# Reading a minibinder interface on a bacterial phosphoesterase

Target phosphoesterase: MSSKKILVLSDSHGHLGFIADILKIELDNVDMVVHLGDAWFDMKPFIRQIKEKQKEIMMIRGNIDEMRGDPNTPFIPEVENIEINQKKIMLTHGHLFEVHNNIEKLKFAAFSNGSKIVLFGHTHQPMAKEMNGILFFNPGAVEDGIYAIISVGESTSYKHFKLKNLI

Starting minibinder, 76 residues: MKEKFPGIDDEELEELIKEEGWYVIYMIRNIVRNAGDDKRFNQIKKMFREMRGQFSERSFRRIERFFERVRRLLRR

The site centered on a helical stretch of the target, where F108 and F111 offered aromatic surfaces among the polar E104, K105, S112 and N113. Nearby loops supplied V79, L96, F97 and the acidic E78. From binder helix 2, Y23 and Y26 reached those loops, M27 met F108, and N30 and N34 hydrogen-bonded to S112. From binder helix 3, I44, M47, F48 and M51 gathered around F108, flanked by R40, Q43 and Q54.

All structures and rankings here were computed predictions, and none was measured in a laboratory. Each candidate was made from the best design so far, the baseline, and compared with it. Swaps always refer to binder residues.

## 1. F48P

The F48P swap ranked far worse than the baseline, the starting design. Binder F48 had rested against target F108, whereas the candidate could not be placed reliably on the target. Proline removes the aromatic ring and lacks the backbone NH a helix needs, so lost packing and a distorted helix 3 were both plausible causes.

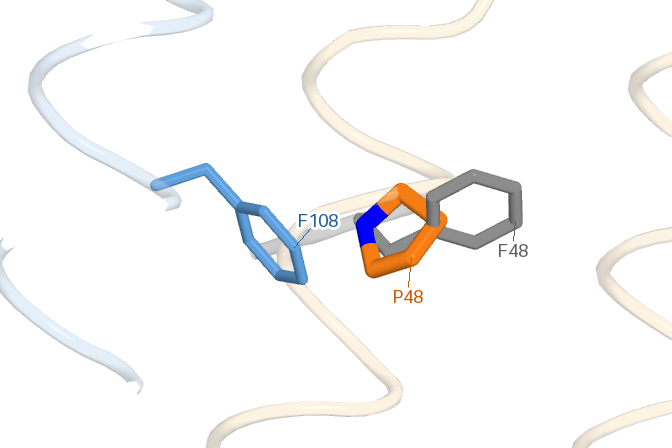
F48P near target F108, with the old side chain in gray, the new one in orange and the target's residues in blue. In every panel, a dashed line is a polar contact in that particular model; the discussion ignores those that don't recur across predictions.

## 2. Y26L/F48L/M51W

Y26L/F48L/M51W was far inferior by the score, and its position on the target was uncertain. Leucine could not supply binder Y26's hydrogen bond to target E78. The other swaps shrank one neighbor of target F108 and enlarged another, which may have spoiled the fit, though no single swap could be blamed.

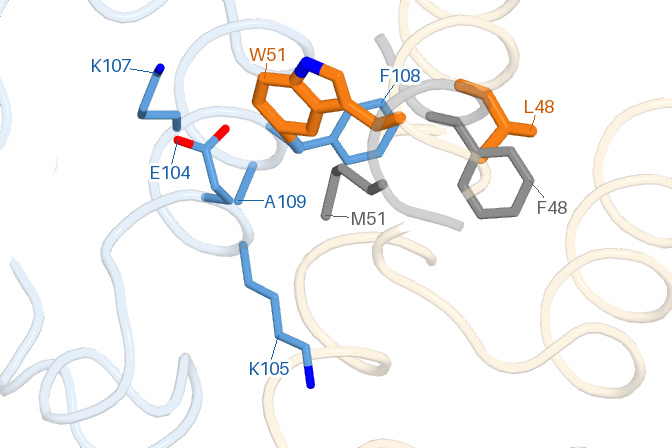
M51W and F48L beside target E104, K105, K107, F108 and A109.

## 3. Y23M/N34D/F67K

With Y23M/N34D/F67K, the design ranked far worse and had no dependable docked structure. Binder Y23 had lain against target F97 and K105, hydrogen-bonding to the latter's backbone. N34 had bonded to the backbone of target S112, and aspartate lacks its amide donor. F67K put a charge on helix 4, at a position that had only grazed target F108. Any of these could have contributed.

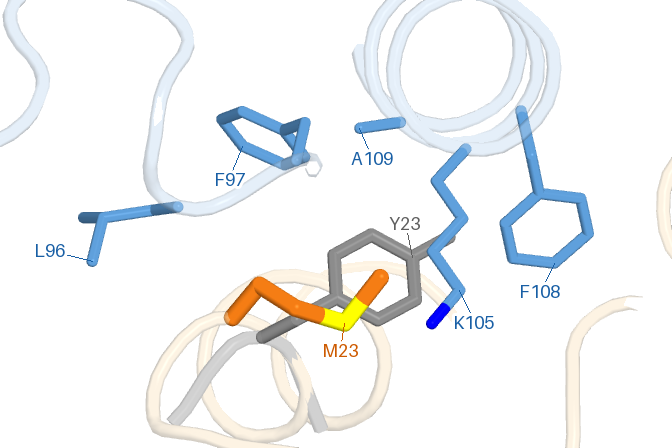
Y23M among target L96, F97, K105, F108 and A109.

## 4. Y23R/Y26F/R40V

Y23R/Y26F/R40V also ranked far worse, with no trustworthy placement. Phenylalanine lacked the hydroxyl that binder Y26 offered target E78, and valine could not replace R40's hydrogen bond to the backbone of target F111. Arginine at 23 might also have been repelled by target K105.

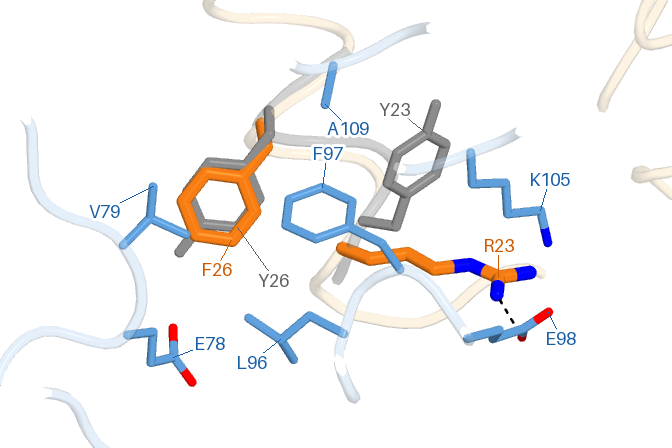
Y23R and Y26F near target E78, V79, L96, F97 and K105.

## 5. I44L

I44L ranked about level with the baseline. Like isoleucine, its isomer leucine nestled against target F108, F111 and S112. Binder I31, R40 and M51 gained contacts with target F108, F111 and E104, respectively, while F48 lost touch with F108. Either hydrophobic shape seemed to suit this helix 3 position, and the swap was not kept.

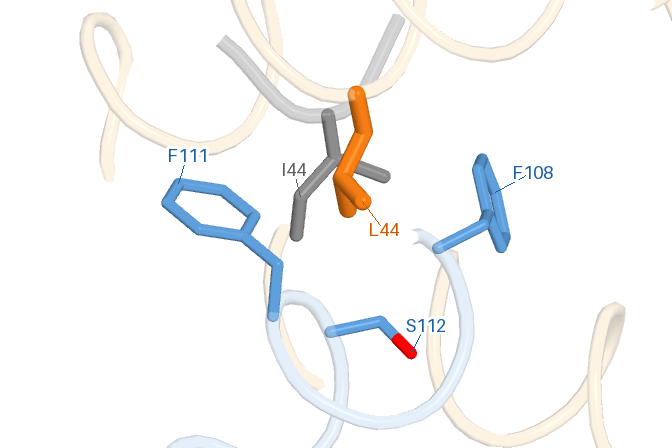
I44L against target F108, F111 and S112.

## 6. Y26I/M27L/Q54V

By the score, Y26I/M27L/Q54V was roughly equal to the baseline. Binder I26 gave up the hydrogen bond to target E78 and sat against L96 and F97, while L27 stayed on F108. V54 lost the bond to target N102 but touched E104 and K105, and binder N30 gained a bond to the backbone of A109. The new contacts may have offset the losses, so neither lost bond appeared indispensable. The starting design remained the baseline.

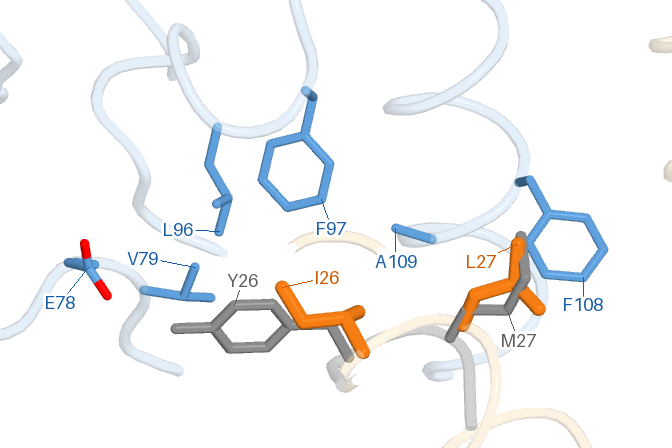
Y26I and M27L with target E78, V79, L96, F97 and F108.

## 7. R40V/M47Y/M51E

The R40V/M47Y/M51E candidate ranked far worse, and no convincing complex emerged. Both binder methionines had helped cover target F108. A stiffer tyrosine and a charged glutamate may have fitted that greasy surface poorly, while R40V again removed the bond to the F111 backbone.

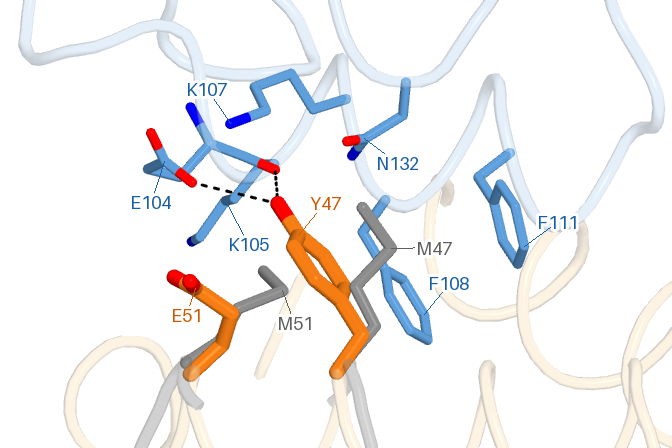
M47Y and M51E near target E104, K105, K107, F108 and F111.

## 8. M27F/R40N/F55P

M27F/R40N/F55P proved far inferior by the score, leaving the docking unresolved. It put a rigid ring where binder M27 had met target F108, shortened the side chain that reached the F111 backbone, and introduced proline in a binder loop that had brushed K105. Their separate effects were unknown.

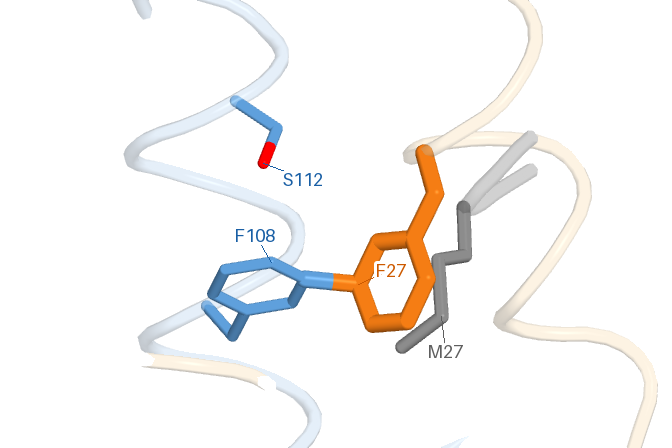
M27F beside target F108 and S112.

## 9. Y23F/R33T/I44T

Y23F/R33T/I44T ranked far worse. Binder F23 lost the bond to the backbone of target K105, but still touched F97 and K105 and also reached F108. T33 lost arginine's faint contact with target N113, and T44 kept isoleucine's partners. These modest changes did not explain so large a drop, although a polar threonine against the target's aromatic rings may have been costly.

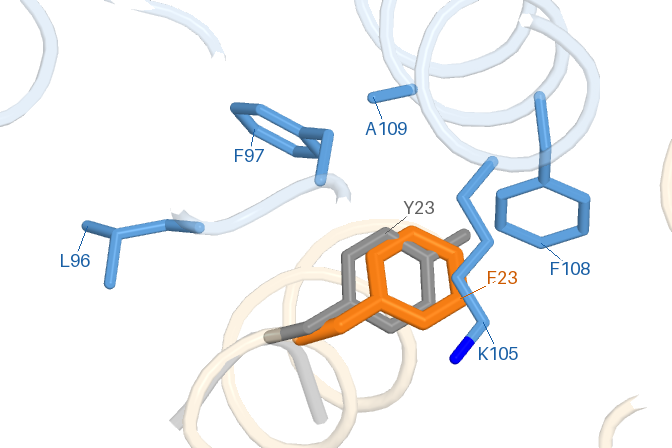
Y23F among target L96, F97, K105, F108 and A109.

## 10. Y23G

Y23G ranked better and became the new baseline. Glycine surrendered tyrosine's packing and its bond to the K105 backbone, only skimming target L96 and F97. Elsewhere, however, binder E20 formed a salt bridge with target K105, N30 bonded to the backbone of A109, and I31 reached F108.

Removing the bulky ring probably let helix 2 settle more favorably. A residue with good contacts of its own can still keep its neighbors from making theirs.

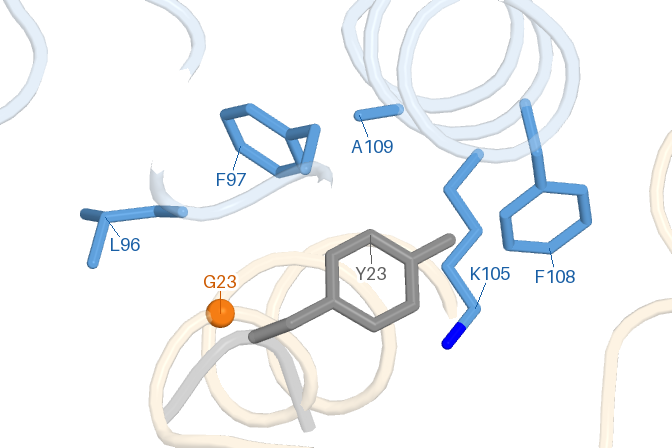
Y23G near target L96, F97, K105, F108 and A109.

## 11. K2L/W22K/Q43E

K2L/W22K/Q43E was superior by the score to the Y23G baseline, and all three swaps were carried forward. Binder W22 had leaned on target L96. Lysine kept that contact and added salt bridges to target E66 and E78, despite the like charge of nearby R61. Binder E43 stayed on target F111, and position 2 had no stable target contact before or after.

Binder M27 also gained target F97 and K105, and R40 settled against F111. The salt bridges were the likeliest source of the gain, but W22K was never tested alone.

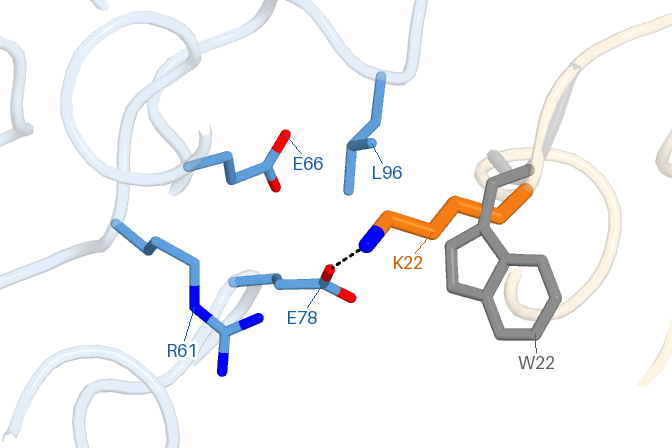
W22K with target R61, E66, E78 and L96.

## 12. M47F

M47F left the ranking essentially unchanged and was not adopted. Phenylalanine kept methionine's contacts with target K107, F108 and F111 and extended to N132. The backbones of binder E20 and G23 gained hydrogen bonds to target K105 and L96, respectively, while M51 lost K105. There was apparently room for a ring, but the extra contacts brought no clear advantage.

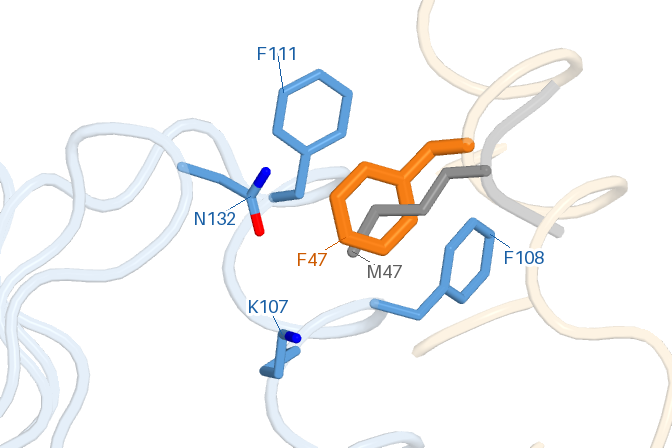
M47F against target K107, F108, F111 and N132.

## 13. R40Y/F48L/F67Y

R40Y/F48L/F67Y ranked far below the baseline. Binder Y40 lost the backbone bond and hardly reached target F111, L48 only grazed F108, and Y67 made no lasting target contact. Binder M27 also lost F97 and K105. Together, the swaps seemed to loosen the hold on the target's aromatic pair.

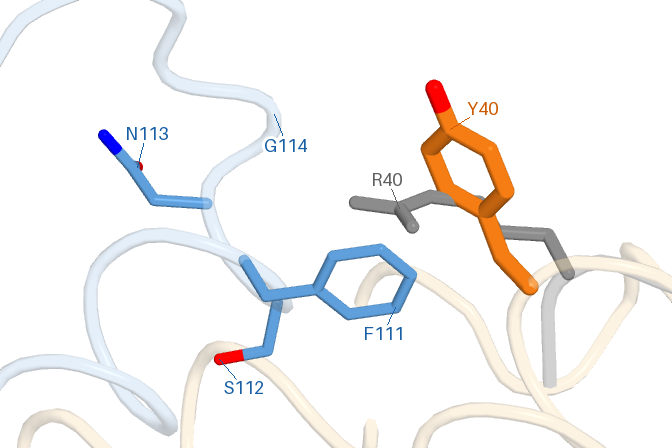
R40Y near target F111, S112, N113 and G114.

## 14. K22Y/G23I/Q54N

The score placed K22Y/G23I/Q54N as far inferior. Binder Y22 lost the salt bridges and all steady target contact. I23 pressed against target F97 and K105, while M27 lost those same partners and N30 lost its bond to A109, consistent with bulk at 23 displacing helix 2. Binder N54 stayed on target E104 but traded the N102 bond for one from its own backbone to K105.

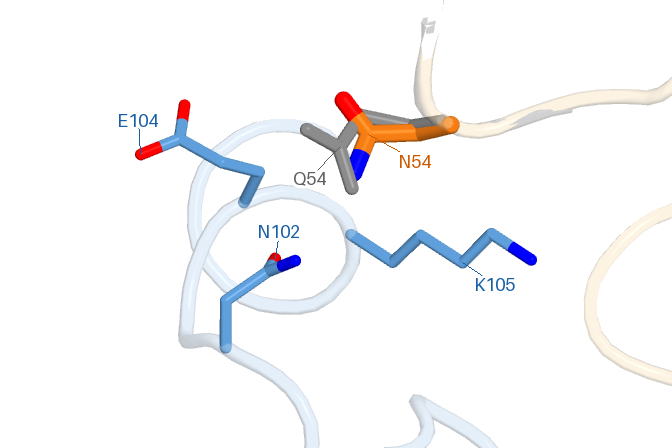
Q54N beside target N102, E104 and K105.

## 15. E20Q

E20Q ranked about the same, and the baseline kept its glutamate. At this helix 1 position, the salt bridge to target K105 became a neutral hydrogen bond, and binder M27 lost F97. A polar partner for K105 seemed sufficient, even without a charge.

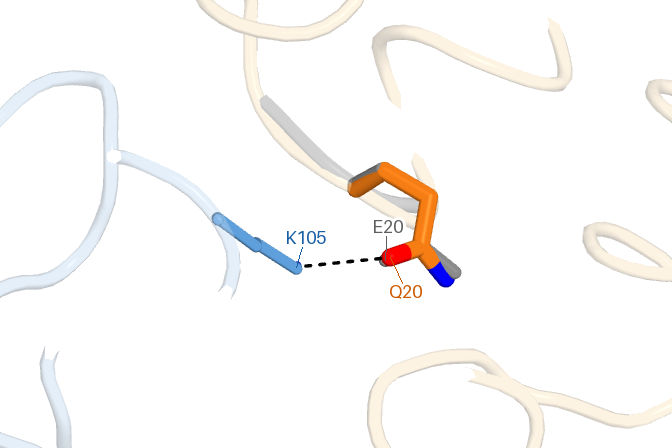
E20Q facing target K105.

## 16. Y26R/N34H/M51L

Y26R/N34H/M51L ranked far worse. Binder R26 stayed against target V79 and F97 but lost the hydrogen bond to E78 and formed no salt bridge in its place. H34 preserved the bond to the S112 backbone. L51 kept target F108 but lost E104 and K105, perhaps through its shorter reach. Positions 26 and 51 were thus the more likely culprits.

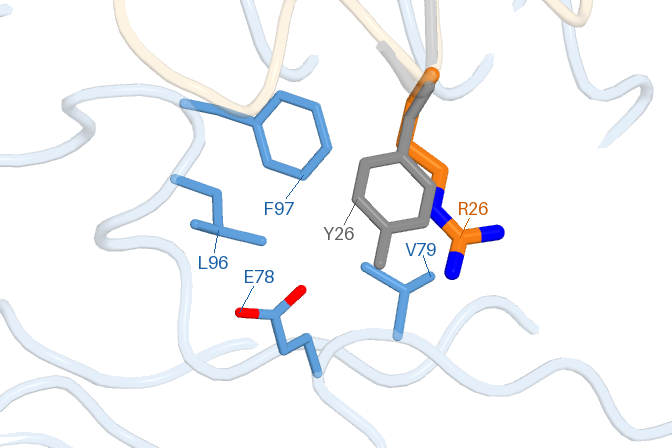
Y26R near target E78, V79, L96 and F97.

## 17. E20W/N34A/E43L

E20W/N34A/E43L was inferior by the score. Binder W20 lost the salt bridge and only brushed target L96, E98 and K105. A34 lost the bond to S112, while L43 remained on F111. Binder G23 and M27 gained contacts with target L96 and A109, but R40 lost its packing on F111 and M51 lost K105. Losing polar links at both ends of helix 2 plausibly outweighed the gains.

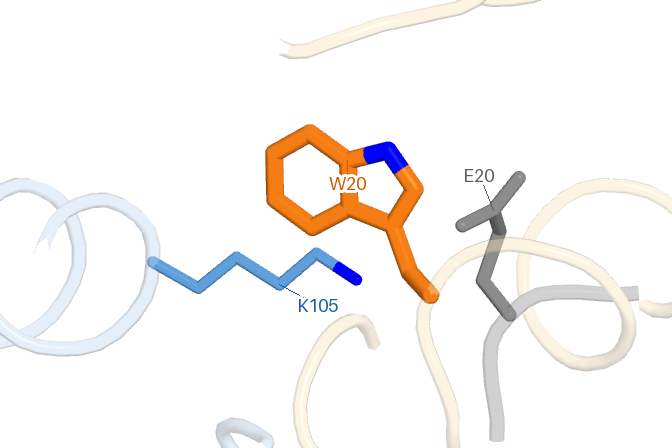
E20W beside target K105.

## The final design

The best design was candidate 11, carrying K2L/W22K/Y23G/Q43E. It ranked far better than the start, and its interface was predicted with confidence.

Final sequence: MLEKFPGIDDEELEELIKEEGKGVIYMIRNIVRNAGDDKRFNEIKKMFREMRGQFSERSFRRIERFFERVRRLLRR

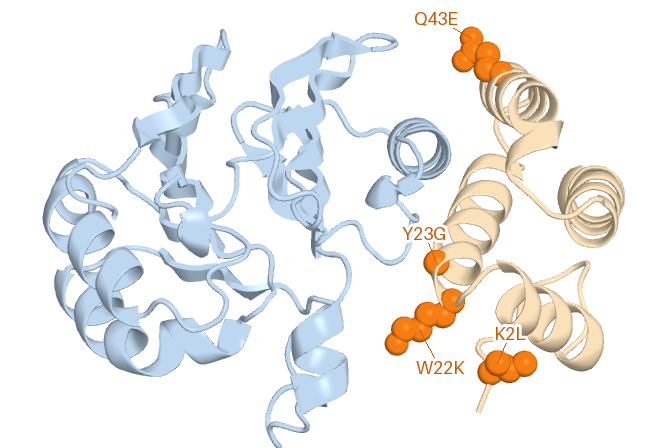
The whole final complex, with the target in pale blue, the binder in pale orange and the side chains that differ from the start as orange spheres.

## What this target wants

The predictions favored hydrophobic cover for target F108 and F111, supplied by binder M27, I31, I44, M47, F48 and M51. Leucine at 44 and phenylalanine at 47 were tolerated. At 23 they favored glycine, apparently to leave room near target F97 and K105.

Around this core, the favored design had lysine at binder position 22 for target E66 and E78, and glutamate at 20 for K105, with glutamine doing about as well. Binder Y26 met the target's loops, N30 and N34 bonded to S112, and R40 reached the F111 backbone.

The predictions argued most directly against proline at 48. They also cautioned against restoring bulk at 23, placing polar residues at 44, replacing R40 or M51, shrinking F48, and stripping the polar groups from 20 and 34. Those warnings came from combined swaps, so each was less certain on its own.